# Designing a minibinder for an Actinomycetes histidine kinase

The target is a histidine kinase from Actinomycetes, possibly just one domain of it.

Target sequence: MRLVSDPVHDEVDLSASAEELNRLADAVARGEGLLASSPDSDALAGIEVRSTPGPGVLVRLDSARQYLVISGDSAGRAVLADNLRDMASAEDGGHLHVEYPGHGYLAEGSVPLVVNSPHGGMPAGRAGGRSLG

Starting binder: MKLLYYKIMEEKVKDEDGEEYTMVTIRGRFLLDDGIPISASLLAWYTEEDGKYRLKNIKVSYGMNNKELFEKYEDKQIEVLNKIYEEEVLPKLQ

Predicted complex (target, then binder):
Amino acid sequence: MRLVSDPVHDEVDLSASAEELNRLADAVARGEGLLASSPDSDALAGIEVRSTPGPGVLVRLDSARQYLVISGDSAGRAVLADNLRDMASAEDGGHLHVEYPGHGYLAEGSVPLVVNSPHGGMPAGRAGGRSLG
Amino acid sequence: MKLLYYKIMEEKVKDEDGEEYTMVTIRGRFLLDDGIPISASLLAWYTEEDGKYRLKNIKVSYGMNNKELFEKYEDKQIEVLNKIYEEEVLPKLQ
């Protein structure tokens, strides 16, 4: 699992396998967990998951510990967990943009989290190339 | 709506059959008229055949989980991302 922060733009990229995304989703649903990232230059150390009263889910960067902290109420955490499981099952190389207010279960002040698909390929069932437009 | 910034990323990826593609991603962060930031990405997959790139597919992925906001801003986000693609990605793939 890799977490890369962009302090200039205040966003975080998550790259993980389907198994790692499902483990993260399980931790988010439970409201408890500490998941280490792979040691890498400029990478965050991991993700901490907490249960809080909310309302909603707050995604914060803890700069002192180099952790992404995901905290929130049971209802909001369940929605985030479902989105993570959906991304773990993705059939293409797309991205999930977890950001306020587009993800309505998020609390204001959440840092944007981009979850990369573990499936690296072109969408299944499409034939040939096509142009934009 | 206003583009705040964008990033262009490139990586090698494989599909379920083990075929390798180059995936180019343009990720844009936009400011809506009410001051709310949102993101969207254009993803383009290429194969390299005899030293030439062939476009296989394009997809746009949105950071909006609200159908009303999605429908209101989809065309504008696509327009901006397509312009970046045409100006900064296409010339490098020829």

Every structure and outcome here is a computed prediction, not a laboratory measurement.

## Step 1: R29A+I38R+G63L

Q: Is R29A+I38R+G63L predicted to help, hurt or be neutral?

A: It hurts, so the starting binder remains the current lead. Binder R29, on strand 2, forms a salt bridge with target E99 and rests against P112, while binder I38 and G63 only graze the target. The variant cannot be placed reliably. Alanine's lack of charge is a plausible cause, but the two bulkier replacements may contribute.

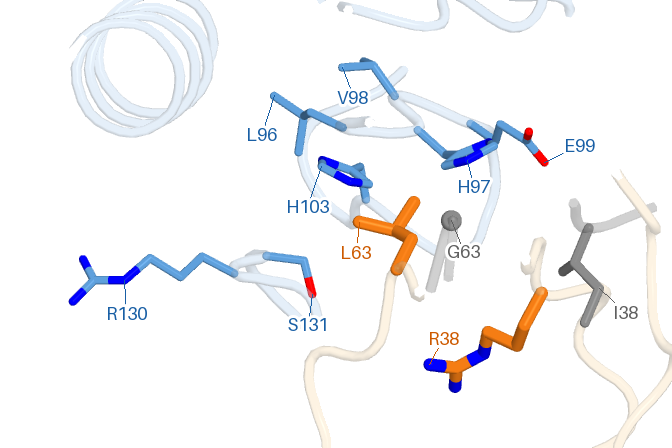
G63L and I38R near target H97, E99 and H103, with old side chains gray, new ones orange and target residues blue. Throughout, dashed lines are the polar contacts of just the one model drawn; the description keeps to bonds found in a majority of the models.

## Step 2: K7A+R27E+N66M

Q: If we swap in K7A+R27E+N66M, does the modelled hold on the target change?

A: Yes, it weakens greatly. Binder K7, on strand 1, pairs with target D6 and E11, and binder R27, on strand 2, with target E11 and D13. The loop residue N66 hardly engages. No dependable bound structure emerges, probably because this acidic patch loses two positive partners and faces a new negative charge.

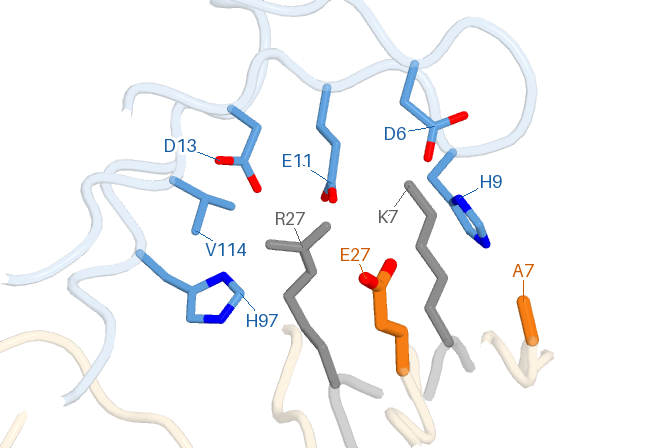
R27E and K7A beside target D6, E11, D13 and H97.

## Step 3: N57A

Q: What is the verdict on N57A: tighter, looser or the same predicted binding?

A: About the same, and the current lead stays. On binder strand 4, alanine lies against target M122 just as asparagine does, and nearby binder residues pick up contacts with target G129 and S131. The amide appears dispensable at this stage.

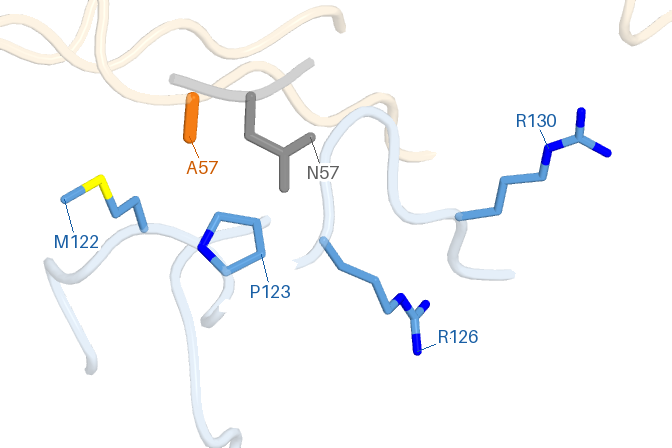
N57A near target M122, P123 and R126.

## Step 4: Y5E+E16P+W45F

Q: Y5E+E16P+W45F would impair predicted recognition of the target. True?

A: True, and severely. Binder Y5 touches target H9 and hydrogen-bonds to E11, binder E16 meets target H119, and binder W45, on strand 3, covers target G93 and G121 through P123. The variant's placement is uncertain. A glutamate facing an acid, a stiffened loop and a smaller ring could each be costly.

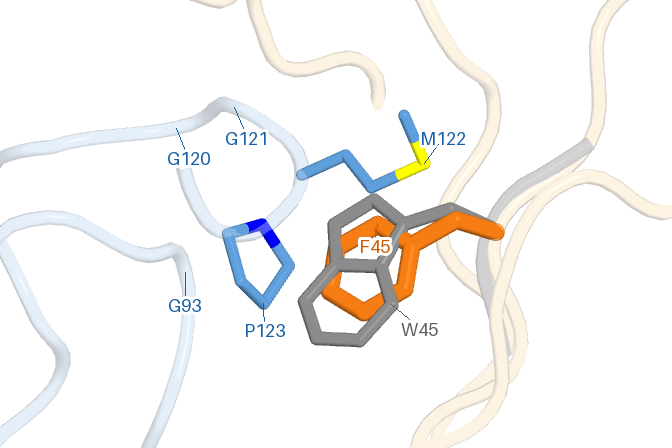
W45F laid onto the earlier design's pose, near target G93, G121, M122 and P123.

## Step 5: Y21I+L55T+K56Q

Q: How would you rate Y21I+L55T+K56Q: predicted help, harm or neither?

A: Harm, so it is set aside. Binder Y21, on strand 2, and K56, on strand 4, both lean against target M122, whereas L55 has no lasting target contact. With no trustworthy model of the new complex, we can only infer that the methionine prefers the ring and the long lysine chain, or that L55 supports the fold.

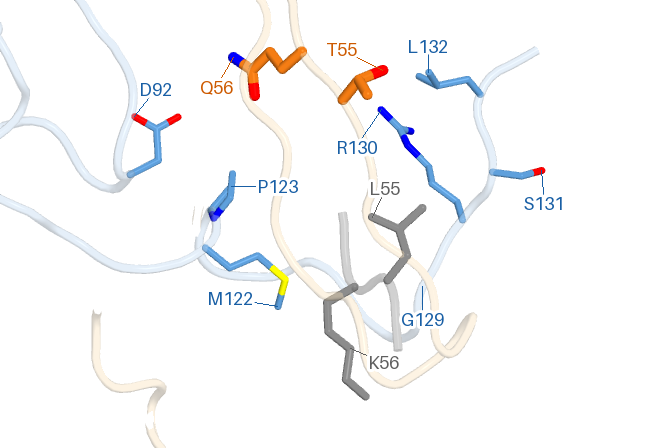
K56Q and L55T laid onto the earlier design's pose, near target M122, P123 and L132.

## Step 6: R27L+R29Y+A40Q

Q: With R27L+R29Y+A40Q swapped in, is the binder expected to hold on any differently?

A: Yes, far more weakly, and no clear binding arrangement remains. Neither leucine nor tyrosine can reproduce the binder arginines' salt bridges to target E11, D13 and E99, which suggests that bulk cannot substitute for charge. Glutamine also enlarges binder position 40, which only brushes target H97 in the current lead.

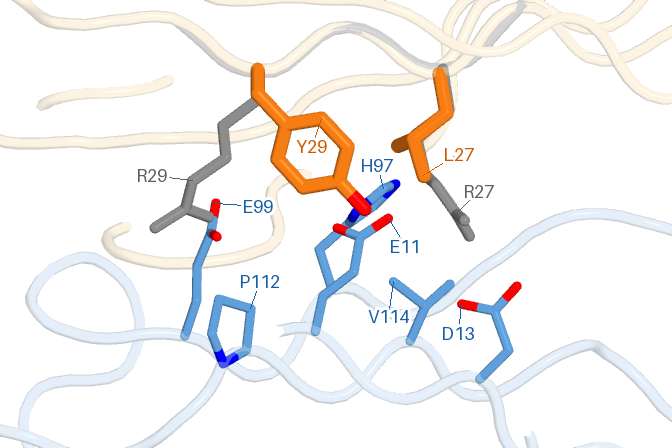
R27L and R29Y laid onto the earlier design's pose, near target E11, D13 and E99.

## Step 7: R27P

Q: Does R27P give tighter, looser or unchanged binding in the prediction?

A: Much looser, and this time a single replacement is responsible. Besides pairing with target E11 and D13, binder R27 lies along target H97 and V114. Without it, the binder finds no convincing position. Every replacement tried here removes the positive charge, although proline may also disrupt the strand itself.

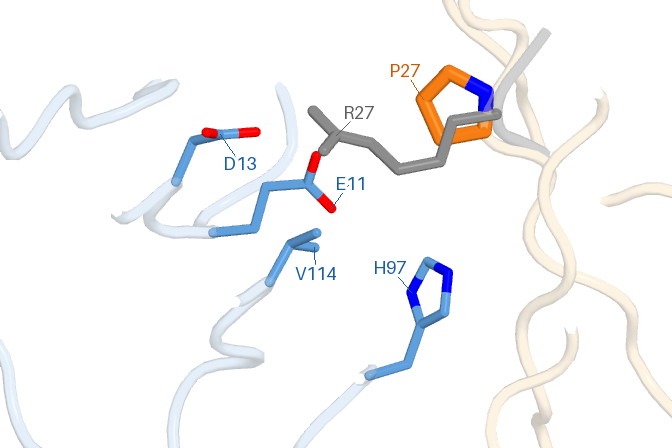
R27P facing target E11, D13, H97 and V114.

## Step 8: N65D

Q: True or false: N65D would impair predicted recognition?

A: False; recognition improves, and this becomes the current lead. In a binder loop, N65 already shares a backbone hydrogen bond with target G102 and touches H103. Aspartate keeps both and adds hydrogen bonds to target H103 and the G104 backbone. A carboxylate is a strong acceptor, which probably suits the donors in this target loop.

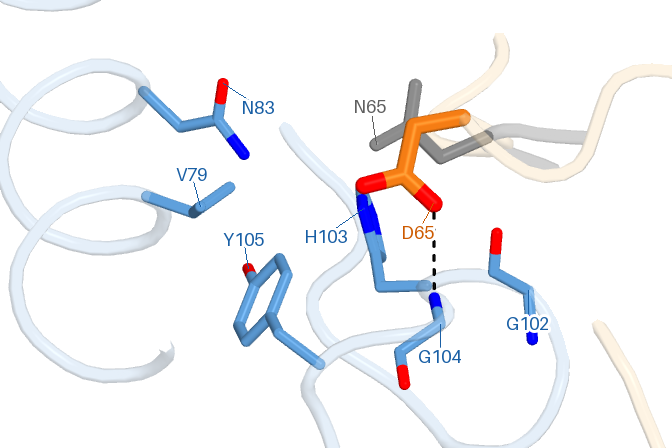
N65D beside target G102, H103 and G104.

## Step 9: V13T+A40T+I58Y

Q: Should we expect V13T+A40T+I58Y to help, hurt or be neutral?

A: It helps in the prediction, and all three are carried forward. On binder strand 1, threonine keeps valine's contact with target G120 and adds a hydrogen bond to its backbone. Binder position 58 shifts from target S131 to A127, while T40 still only skims target H97. Some contacts elsewhere come and go, and no one replacement can claim the gain.

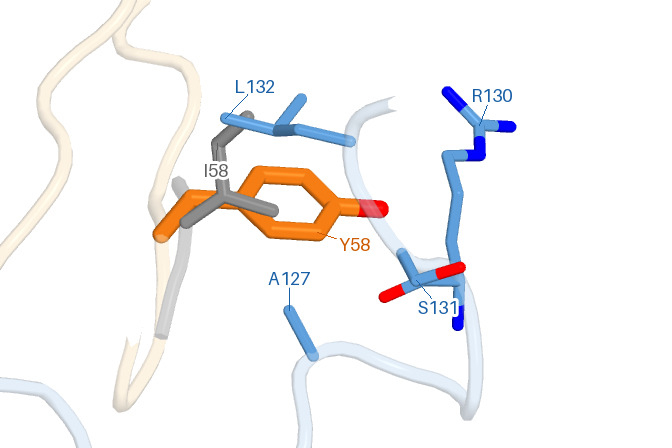
I58Y near target A127, R130, S131 and L132.

## Step 10: L55Q+K56L+N57H

Q: If we introduce L55Q+K56L+N57H, does the predicted grip change?

A: Yes, it loosens sharply. In the current lead, binder N57 now hydrogen-bonds to the backbone of target P123, G125 and A127. Histidine touches more of that loop but keeps only the bond to A127. Binder L56 still meets target M122, Q55 stays out of contact, and E16 loses target H119. The added bulk may be poor compensation for the lost hydrogen bonds.

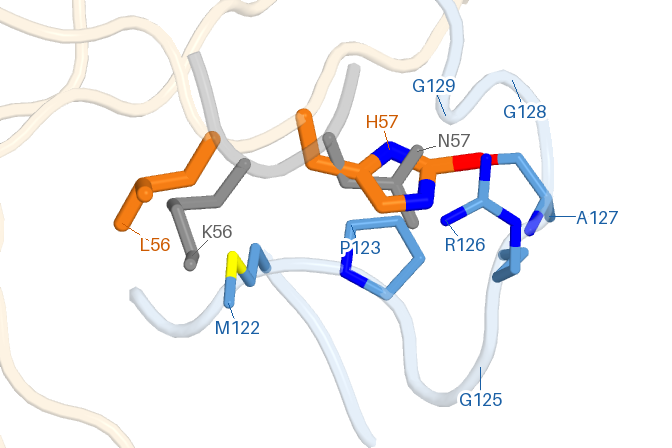
N57H and K56L along target M122, P123, A127 and G128.

## Step 11: R29K+L42I+N57H

Q: Your verdict on R29K+L42I+N57H: is modelled binding tighter, looser or the same?

A: Far looser. Binder K29 preserves the salt bridge to target E99, and position 42 stays off the interface. Binder H57 touches only target M122, with no bonds to the loop backbone, and binder S41 loses target H95. Histidine is common to this step and the previous one, so it is a suspect. Since alanine was tolerated earlier, poor fit may matter as well as bonding.

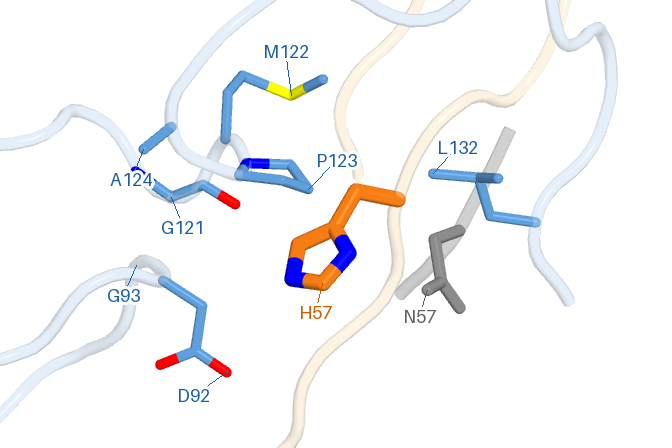
N57H near target G121, M122 and P123.

## Step 12: A44L+K59T+N82V

Q: A44L+K59T+N82V would weaken predicted recognition. Is that true?

A: True, so the current lead stands. Binder K59, on strand 4, forms a salt bridge with target D92 and bonds to the G93 backbone. Threonine loses both, keeping only the contact with target P123. Binder V82 on the helix reaches target L132, and L44 grazes it, but these nonpolar additions apparently cannot offset the losses, which also include bonds to target H95 and H97.

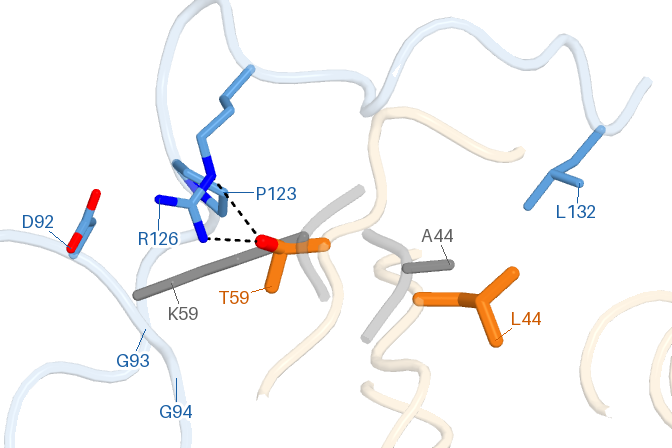
K59T and A44L near target D92, G93, P123 and L132.

## Step 13: M23K+S61V+K67E

Q: Rate M23K+S61V+K67E: is it predicted to be helpful, harmful or neutral?

A: Helpful, and it becomes the current lead. On binder strand 2, K23 reaches the backbone of target G93, where methionine made no stable contact. Binder V61 gives up serine's hydrogen bond to target H95 but nestles against both H95 and H97, plausibly a good use of a strand-favoring nonpolar residue. Binder E67 makes no direct contact, though E74 on the same helix gains a salt bridge to target R130. The credit belongs to the set.

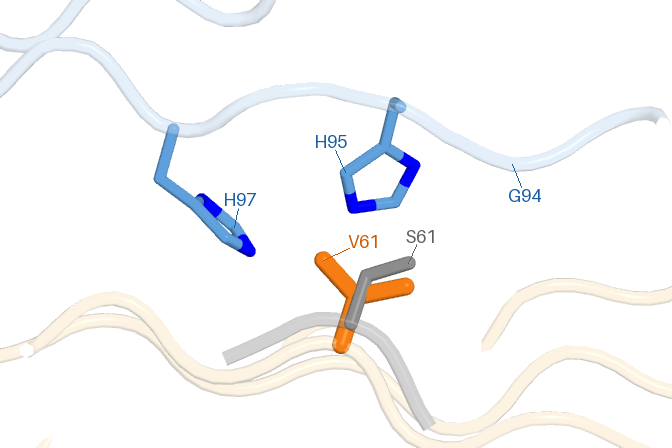
S61V beside target G94, H95 and H97.

## Step 14: E16K+I36K+M64G

Q: Does swapping in E16K+I36K+M64G alter the computed hold on the target?

A: Yes, it holds better, and the current lead takes all three. Binder K16 touches target H119 without glutamate's hydrogen bond, and K36 meets target P101 as isoleucine did. In the binder loop, M64 only brushes target G102 and H103, whereas G64 makes a backbone hydrogen bond with target G133. Glycine's flexibility may allow that pairing, and lysines may suit an acidic target, but neither idea is tested alone.

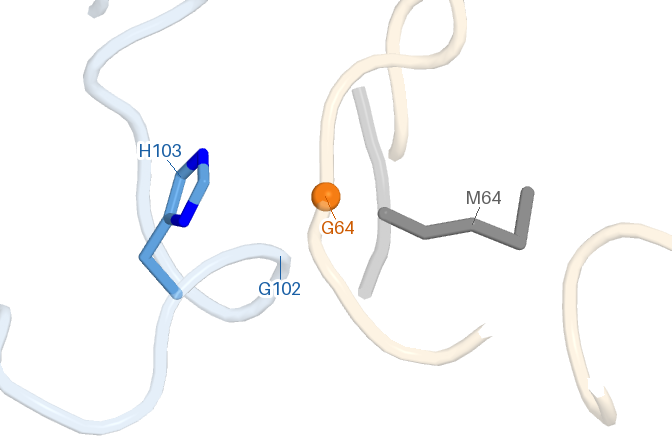
M64G near target G102 and H103.

## Step 15: Y5Q+S39E+N57V

Q: Tighter, looser or the same: what is predicted for Y5Q+S39E+N57V?

A: Much looser, with no reliable placement. Binder Y5 bonds to target E11, binder S39 to target E99, and binder N57 to the backbone of target P123 and G128. Glutamate at 39, on strand 3, would likely repel E99, valine has no hydrogen-bonding side chain, and glutamine lacks tyrosine's ring. Any of these could contribute.

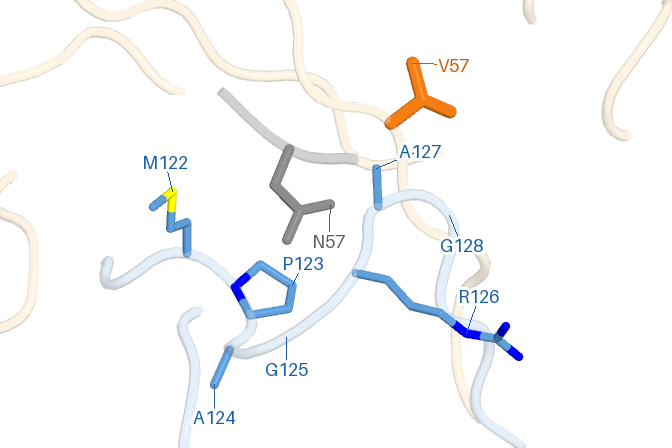
N57V laid onto the earlier design's pose, along target M122 through G128.

## Step 16: D15S+P37A+E67Y

Q: D15S+P37A+E67Y would impair modelled recognition. True or not?

A: Not true; recognition stays about steady, and the current lead is kept. Before and after replacement, binder position 15 only skirts target H119 through G121, and position 37 skirts target E99 through P101. Binder Y67 loses glutamate's contact with target L132. Gains around target Y100 through G102 may balance this and other losses at the target's tail.

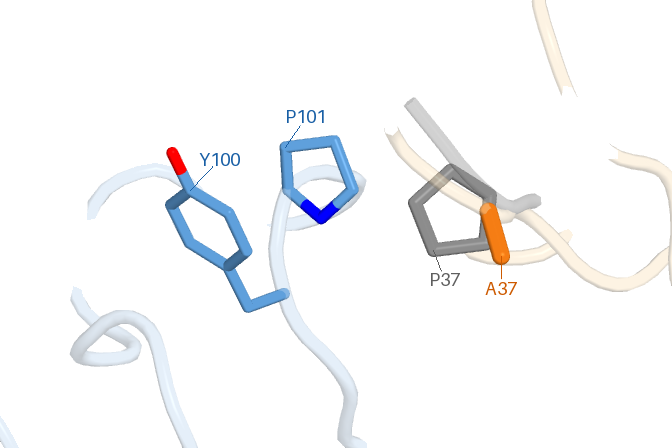
P37A beside target Y100 and P101.

## Step 17: Y58F

Q: Is Y58F expected to help, hurt or be neutral?

A: Neutral in the prediction, so tyrosine stays. Either ring on binder strand 4 lies against target A127 and G128. A backbone hydrogen bond to G128 disappears without evident cost, and the hydroxyl seems unnecessary.

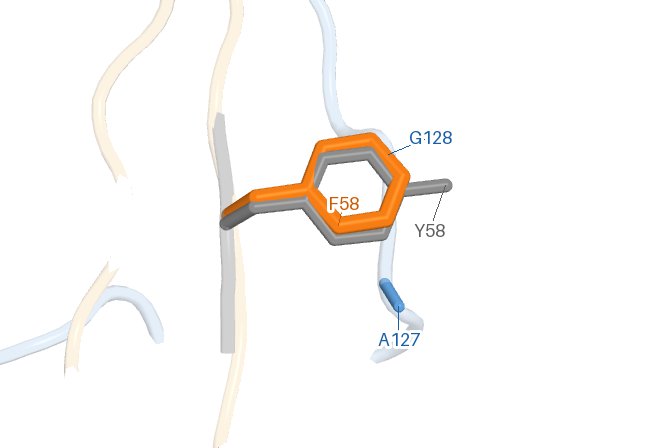
Y58F against target A127 and G128.

## What this target wants from a binder

The best design comes from step 14 and is predicted to bind far better than the start, with a confidently modelled interface. It carries V13T+E16K+M23K+I36K+A40T+I58Y+S61V+M64G+N65D+K67E.

Final binder: MKLLYYKIMEEKTKDKDGEEYTKVTIRGRFLLDDGKPISTSLLAWYTEEDGKYRLKNYKVVYGGDNEELFEKYEDKQIEVLNKIYEEEVLPKLQ

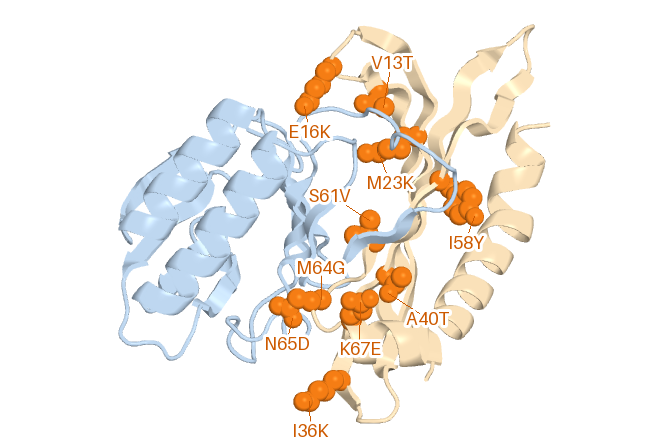
The whole final complex, with the target pale blue, the binder pale orange and side chains that differ from the start as orange spheres.

The predictions favor positive side chains opposite the target's acids: binder K7 at target D6, R27 at E11 and D13, R29 at E99, and K59 at D92. The evidence is most direct for R27. Binder Y5 and S39 add hydrogen bonds to target E11 and E99. Negative charge suits other places, with binder D65 at target H103, the only gain traced to a single replacement, and binder E74 at target R130.

Around target M122 and P123, the models favor keeping binder Y21, W45, K56 and N57. Target H95 is met by small polar S41 and nonpolar L43 and V61 of the binder. The target's glycine-rich tail pairs with the binder backbone at Y58, V60, Y62 and G64, and either tested aromatic ring serves at 58.

The predictions argue against removing those positive charges, placing acids opposite target E11, D13 or E99, putting proline in strand 2, or using histidine or valine at binder position 57. Most of these warnings come from combined replacements, so they identify likely risks rather than isolated causes.